# Reading a Minibinder's Interface with a GntR Family Regulator

The starting design is a helical minibinder of 80 residues. It lays its third helix against a GntR family transcriptional regulator from Pseudoclavibacter, possibly one domain of that protein.

Target sequence: MSAGDFFEHLSIGGDSSRPPGKQLRDAIIDAVERGDLEPGERLPPVRTLAGTLGVAPGTVAKCYTTLEKQGVVVGRGRAGTFVTDDSRHGDVRLTAAARAFAVEARELGVSDDEAVAAVFEAFSISAEHHGRA

Starting binder: SARRLYREFKREFKRAPRKDKKALVIEFLDKLSKEAAKESPRVGRNVRFMMLVVMEAPNLSEETLARLGRMAFEYVLRNQ

The binder's F49, M50 and V53 rest on a hydrophobic surface that includes the target's A98, V116, V119, F120 and F123. The following loop and the start of helix 4 meet the target's acidic D112 and D113.

All structures and outcomes here are model predictions, and experiments might show otherwise. Every substitution is in the binder, and each mutant is built from and compared with the best design so far, called the reference.

## V53K and E56Q

Problem. In helix 3, V53 packs against the target's A98, F101, V116 and V119, while E56 forms a salt bridge with its R99. Do V53K and E56Q favour binding or disfavour it?

Solution. They strongly disfavour it in the prediction, and no reliable pose emerges. Burying a charged lysine among hydrophobic residues is a likely cause, though losing the glutamate may contribute.

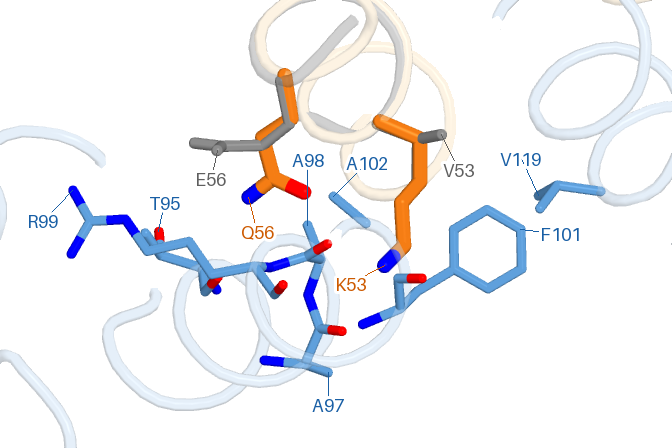
V53K and E56Q overlaid on the earlier pose near target A98, R99 and F101, with old side chains gray, new ones orange and target residues blue. The close-ups each come from a single predicted structure, whose polar contacts are dashed; a bond that most other predictions lack is treated as absent in the text.

## A23Q and V53T

Problem. A23, in helix 2, has no lasting target contact, while V53 sits in the hydrophobic patch. Is binding lower or higher after A23Q and V53T?

Solution. Higher, as predicted, and this mutant becomes the reference. T53 packs on the target's A98 and V119, Q23 stays clear, and E56 loses its bridge to target R99. Threonine keeps valine's branched shape, which may explain its fit, but the contacts neither explain the gain nor assign it to either substitution.

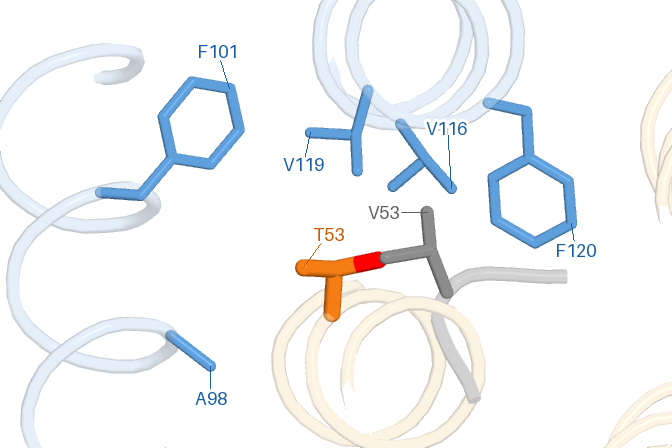
V53T beside target A98, F101, V116 and V119.

## L52Y and R78N

Problem. L52, in helix 3, packs on the target's Q70 and L94; R78, in helix 4, grazes its S124. Are L52Y and R78N bad news for binding?

Solution. Neither good nor bad, the model says, so the reference stands. Y52 keeps the packing and hydrogen-bonds to target D91 and the Q70 backbone, while N78 loses touch. The new bonds may merely replace bonds to water.

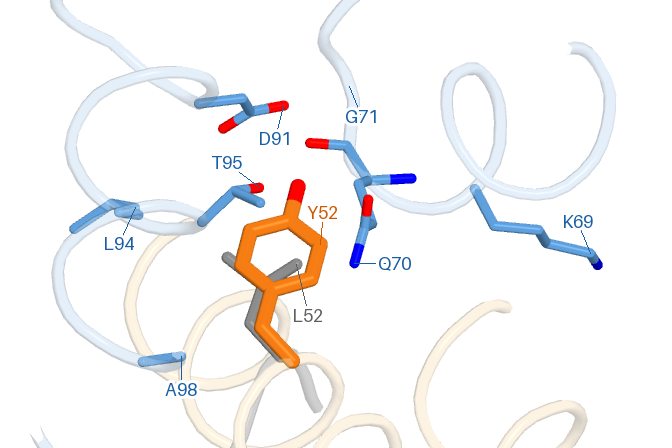
L52Y among target Q70, D91 and L94.

## E56T and L60N

Problem. E56 now pairs with the target's R25, packs on its A98, R99 and A102, and makes a backbone hydrogen bond to its R106. In the loop, L60 packs on target D112 and V116. Do E56T and L60N reduce binding?

Solution. Yes, predicted binding falls sharply. T56 retains only the backbone bond, and N60 trades its packing for a hydrogen bond to target D113. The shorter, neutral threonine and the polar asparagine could each be responsible.

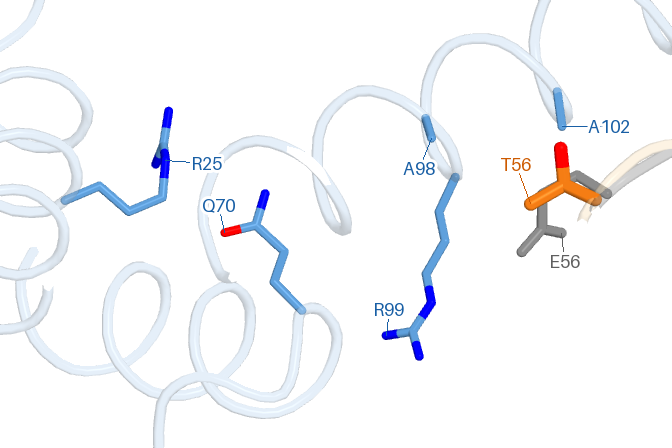
E56T near target R25, A98, R99 and A102.

## L29S and R48V

Problem. L29, in helix 2, packs on the target's F120. R48, in helix 3, lies near the like-charged target R88, bridges to D91 and hydrogen-bonds to the backbone of K69 and Q70. Would L29S and R48V change binding?

Solution. Yes, it is predicted to weaken. S29 leaves the target, and V48 packs on target L94. Although E56 regains its bridge to target R99, that apparently cannot repay the lost packing and polar bonds.

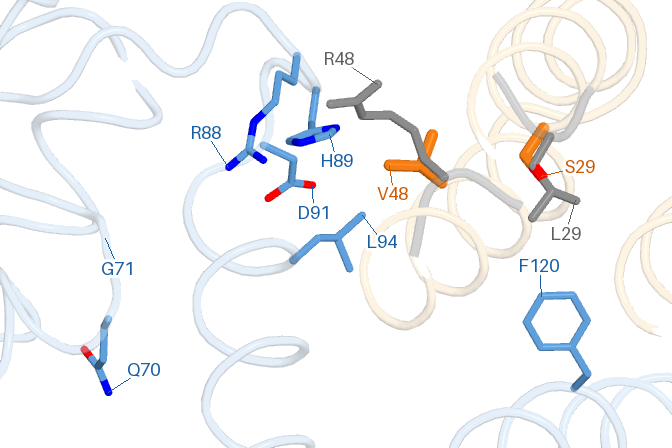
R48V and L29S with target Q70, R88, D91, L94 and F120.

## D30Y and M55T

Problem. D30, in helix 2, forms a salt bridge with the target's K69, and M55, in helix 3, packs on its K69 and Q70. True or false: D30Y and M55T cost some binding.

Solution. False; computed binding is retained, and the reference stays. Y30 only brushes target K69, while T55 hydrogen-bonds to Q70. Either the old contacts matter little or the new bond compensates.

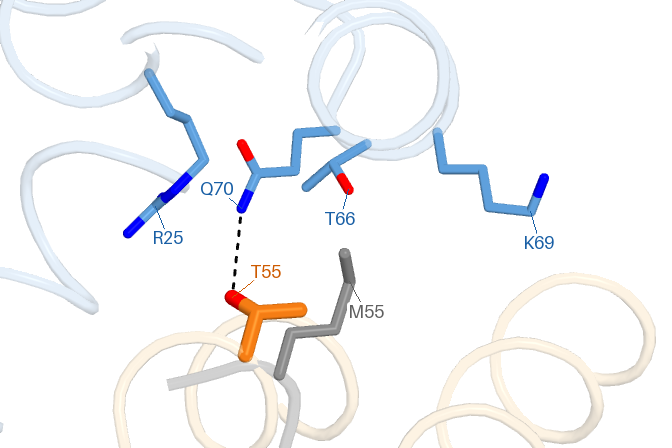
M55T beside target K69 and Q70.

## N46W and T64R

Problem. N46, in helix 3, packs on the target's F123; T64, in helix 4, packs on and hydrogen-bonds to its D113. Do N46W and T64R favour binding or disfavour it?

Solution. Neither, it seems from the prediction, and neither is kept. W46 still meets target F123, and R64 packs on D113 and A117 without the hydrogen bond. Binder D30 adds packing on target K69, while R67 loses its bridge to target E121. Both substituted sites appear to have room to spare.

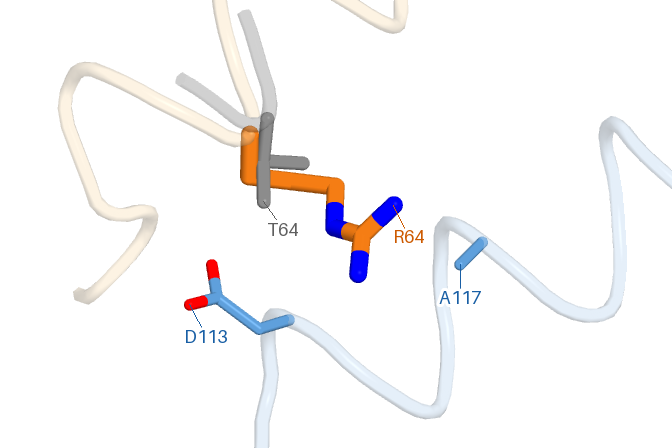
T64R beside target D113 and A117.

## L60R

Problem. L60 rests on the target's D112 and V116. Is binding lower or higher after L60R alone?

Solution. Lower, according to the model. R60 scarcely reaches target D112 and D113, and the binder's S61 and T64 lose hydrogen bonds to D113. An arginine looks attractive near acids, but leucine's packing probably positions the loop for its neighbours to bond.

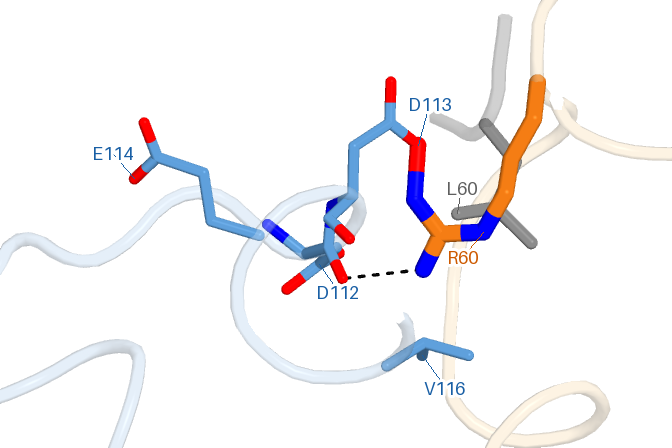
L60R near target D112, D113 and V116.

## L52K

Problem. L52 lies against the target's Q70 and L94. May I ask whether L52K is bad news for binding?

Solution. No, predicted binding is about the same, and leucine stays. K52 packs on target D91, L94 and T95 and hydrogen-bonds to T95. Binder R48 gains packing on target L94, and E56 bridges to target R99. Like tyrosine, lysine can presumably cover the leucine opposite while its tip finds polar partners.

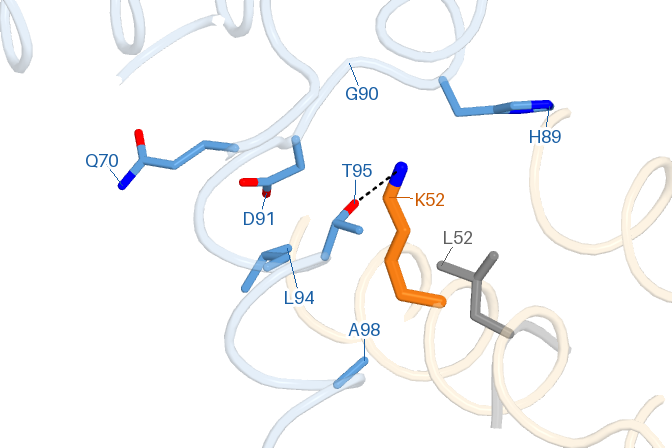
L52K among target D91, L94 and T95.

## L24A and E62P

Problem. Neither L24, in helix 2, nor E62, at the start of helix 4, keeps contact with the target. Do L24A and E62P reduce binding?

Solution. No, they increase predicted binding, and both enter the reference. Neither new residue engages the target, but binder I26 now packs on target K69. Proline often suits a helix's first turn, so the benefit may come through the binder's own shape; the contacts cannot settle this.

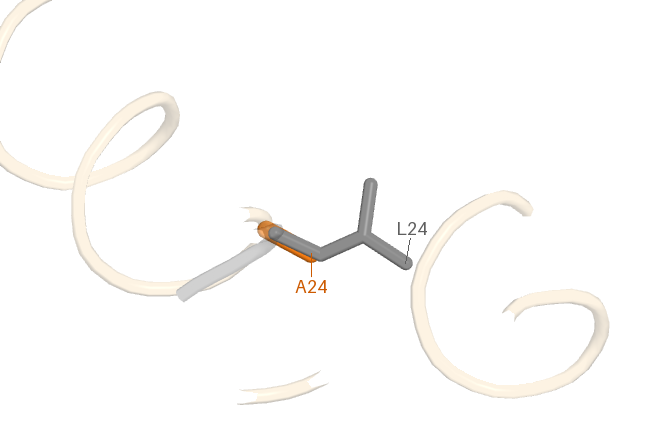
L24A, with no target residue close enough to draw.

## R48Y and F49R

Problem. R48 bonds to the target's D91 and the backbone of its K69 and Q70. Next door, F49 packs on target L94, A97, A98, V119 and F123. Would R48Y and F49R leave binding any different?

Solution. Yes, far weaker in the model, with no dependable pose. The pair removes a polar anchor and puts a charge where an aromatic ring was enclosed, and either could be damaging.

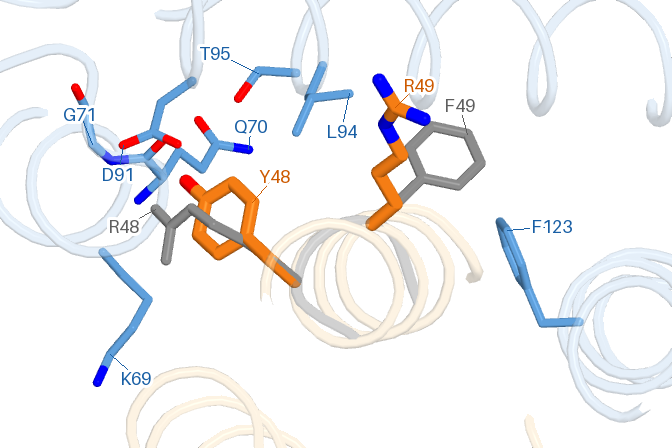
R48Y and F49R overlaid on the earlier pose near target D91, L94 and F123.

## A72E

Problem. A72, in helix 4, lightly touches the target's F120. True or false: A72E costs some binding.

Solution. False; predicted binding improves, giving a new reference. E72 still only grazes target F120. However, binder M50 moves from target F123 onto V116 and V119, T53 moves from target V119 to F101, and I26 leaves target K69. This repacking suggests an indirect benefit.

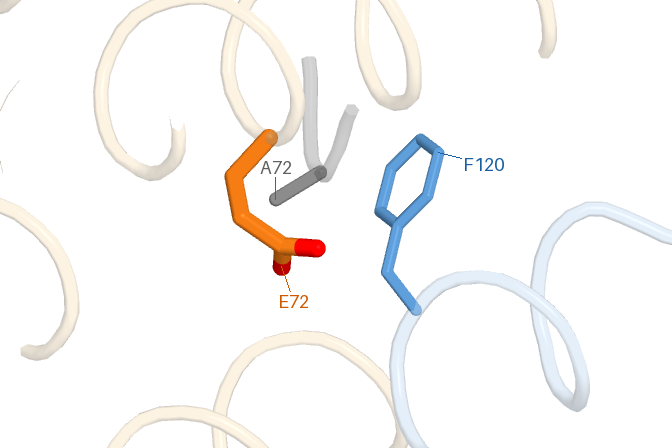
A72E beside target F120.

## R45K and V54G

Problem. In helix 3, R45 skims the target's L94 and V54 skims its V116. Do R45K and V54G favour binding or disfavour it?

Solution. They heavily disfavour predicted binding, and the model finds no trustworthy pose. Such light contacts do not explain this. Glycine may destabilise the main binding helix, although its effect is not isolated here.

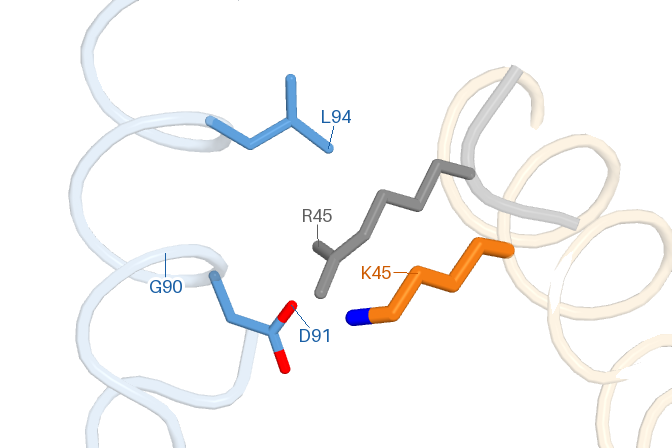
R45K near target G90, D91 and L94.

## E56Y

Problem. E56 bridges to the target's R25, packs on its R99 and A102, and bonds through the backbone to its R106. Is binding lower or higher after E56Y?

Solution. Lower, by prediction. Y56 keeps the backbone bond, hydrogen-bonds to target Q70 and packs on T95, A98 and R99, but the salt bridge is gone. Among these arginines, negative charge seems worth more than added bulk.

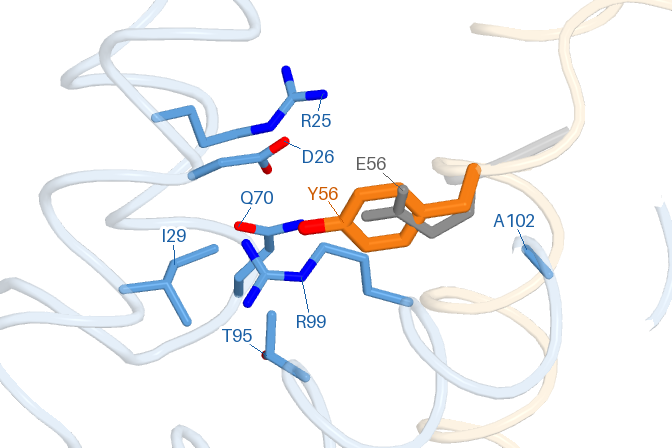
E56Y among target R25, Q70, T95 and R99.

## M55E

Problem. M55 packs on the target's K69 and Q70. Is M55E bad news for binding?

Solution. Yes, very bad news in the prediction. E55 hydrogen-bonds to target Q70, but binder D30 and M51 lose their hold on target K69. Threonine made a similar bond in a tolerated mutant, so the trouble may be an extra charge near the binder's own acids.

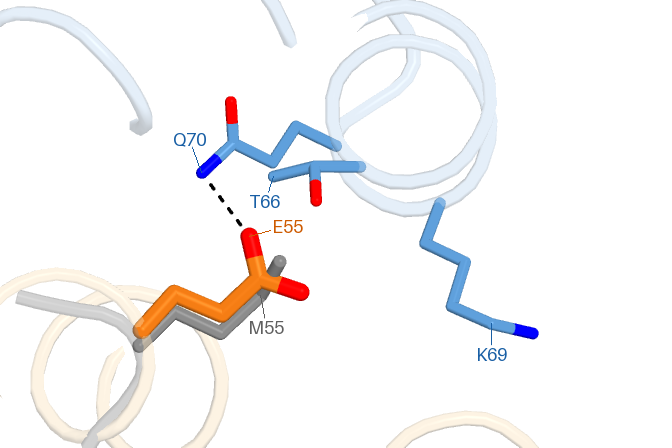
M55E near target T66, K69 and Q70.

## R42M and L52E

Problem. R42, in helix 3, has no persistent target contact, while L52 packs on the target's Q70 and L94. Do R42M and L52E reduce binding?

Solution. Yes, modelled binding drops steeply, and no convincing pose remains. Since position 52 accepts tyrosine and lysine, glutamate may be repelled by target D91, though R42M could share the blame.

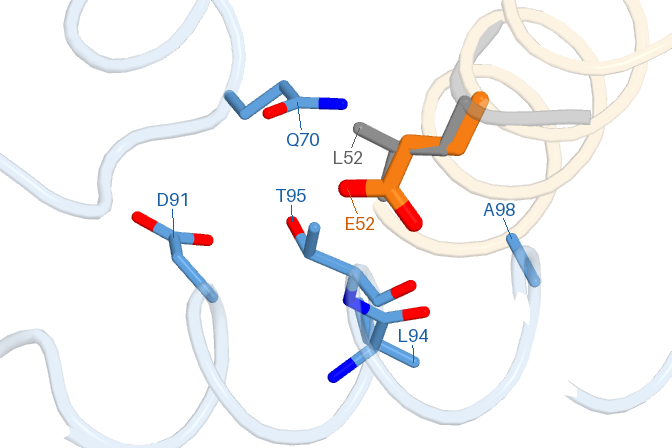
L52E overlaid on the earlier pose near target Q70, D91 and L94.

## E27L and D30E

Problem. In helix 2, E27 and D30 both form salt bridges with the target's K69. Would E27L and D30E alter binding?

Solution. Yes, it is expected to be weaker. E30 preserves the bridge and packing, whereas L27 hardly meets the lysine. Losing the charge at 27 is the likelier cause, but neither substitution is tested alone.

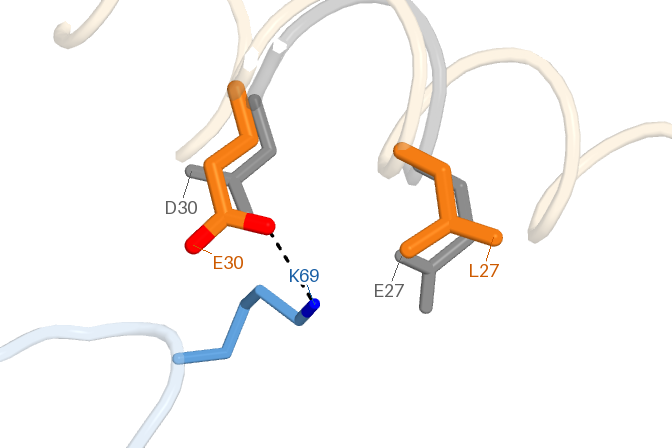
E27L and D30E around target K69.

## E56N and L60V

Problem. E56 pairs with the target's R25, and L60 covers its D112 and V116. True or false: E56N and L60V cost some binding.

Solution. True, and the predicted loss is large. N56 keeps only the backbone bond to target R106, V60 reaches only D112, and binder M51 leaves target K69. Both replacements seem too short, and asparagine also lacks the charge.

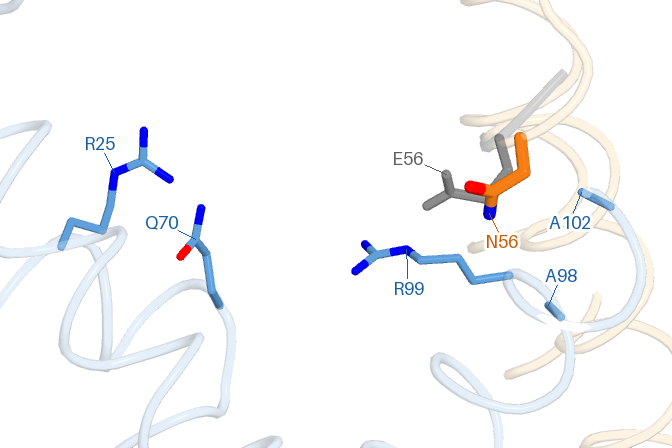
E56N near target R25, R99 and A102.

## M50W and S61R

Problem. M50, in helix 3, packs on the target's V116, V119 and F120. In the loop, S61 hydrogen-bonds to target D113 through both backbone and side chain. Do M50W and S61R favour binding or disfavour it?

Solution. They greatly disfavour it in the model, which cannot place the binder with confidence. Tryptophan may overfill a snug site, while arginine removes serine's well-placed hydroxyl.

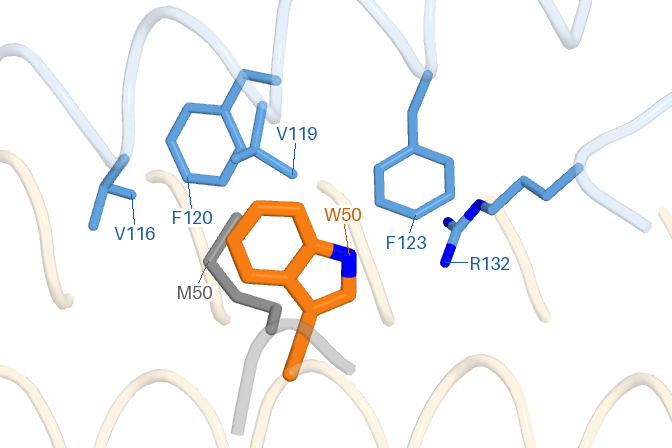
M50W among target V116, V119, F120 and F123.

## The final design

The best design overall carries A23Q, L24A, V53T, E62P and A72E. It is predicted to bind far better than the start, with a confidently modelled interface, although only T53 among these residues packs firmly on the target.

Final binder: SARRLYREFKREFKRAPRKDKKQAVIEFLDKLSKEAAKESPRVGRNVRFMMLTVMEAPNLSPETLARLGRMEFEYVLRNQ

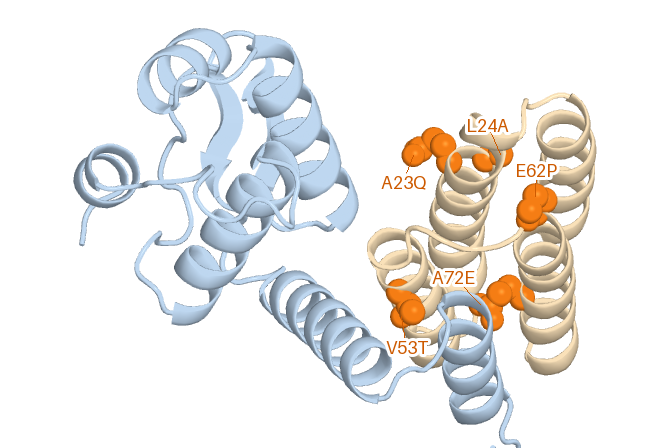
The final complex, with the target pale blue, the binder pale orange and side chains changed from the start as orange spheres.

## What this target wants from a binder

The predictions favour a hydrophobic centre on helix 3: an aromatic F49, a flexible M50 and a small, uncharged residue at 53, facing the target's A98, F101, V116, V119, F120 and F123. The binder's M71 and Y75 extend this cover from helix 4.

Around that centre, they favour complementary charges: E56 for target R25, R48 for target D91, and acids for target K69, with E27 apparently more important than D30. In the loop, L60 should pack on target V116 while S61 bonds to target D113. Binder positions 46, 52 and 64 allow some variety, and substitutions outside the main contacts can help.

The clearest things to avoid, each tested alone, are arginine at 60, glutamate at 55 and tyrosine in place of E56. Paired substitutions add less certain warnings against charge at 49 or 53, tryptophan at 50, glutamate at 52 and glycine at 54.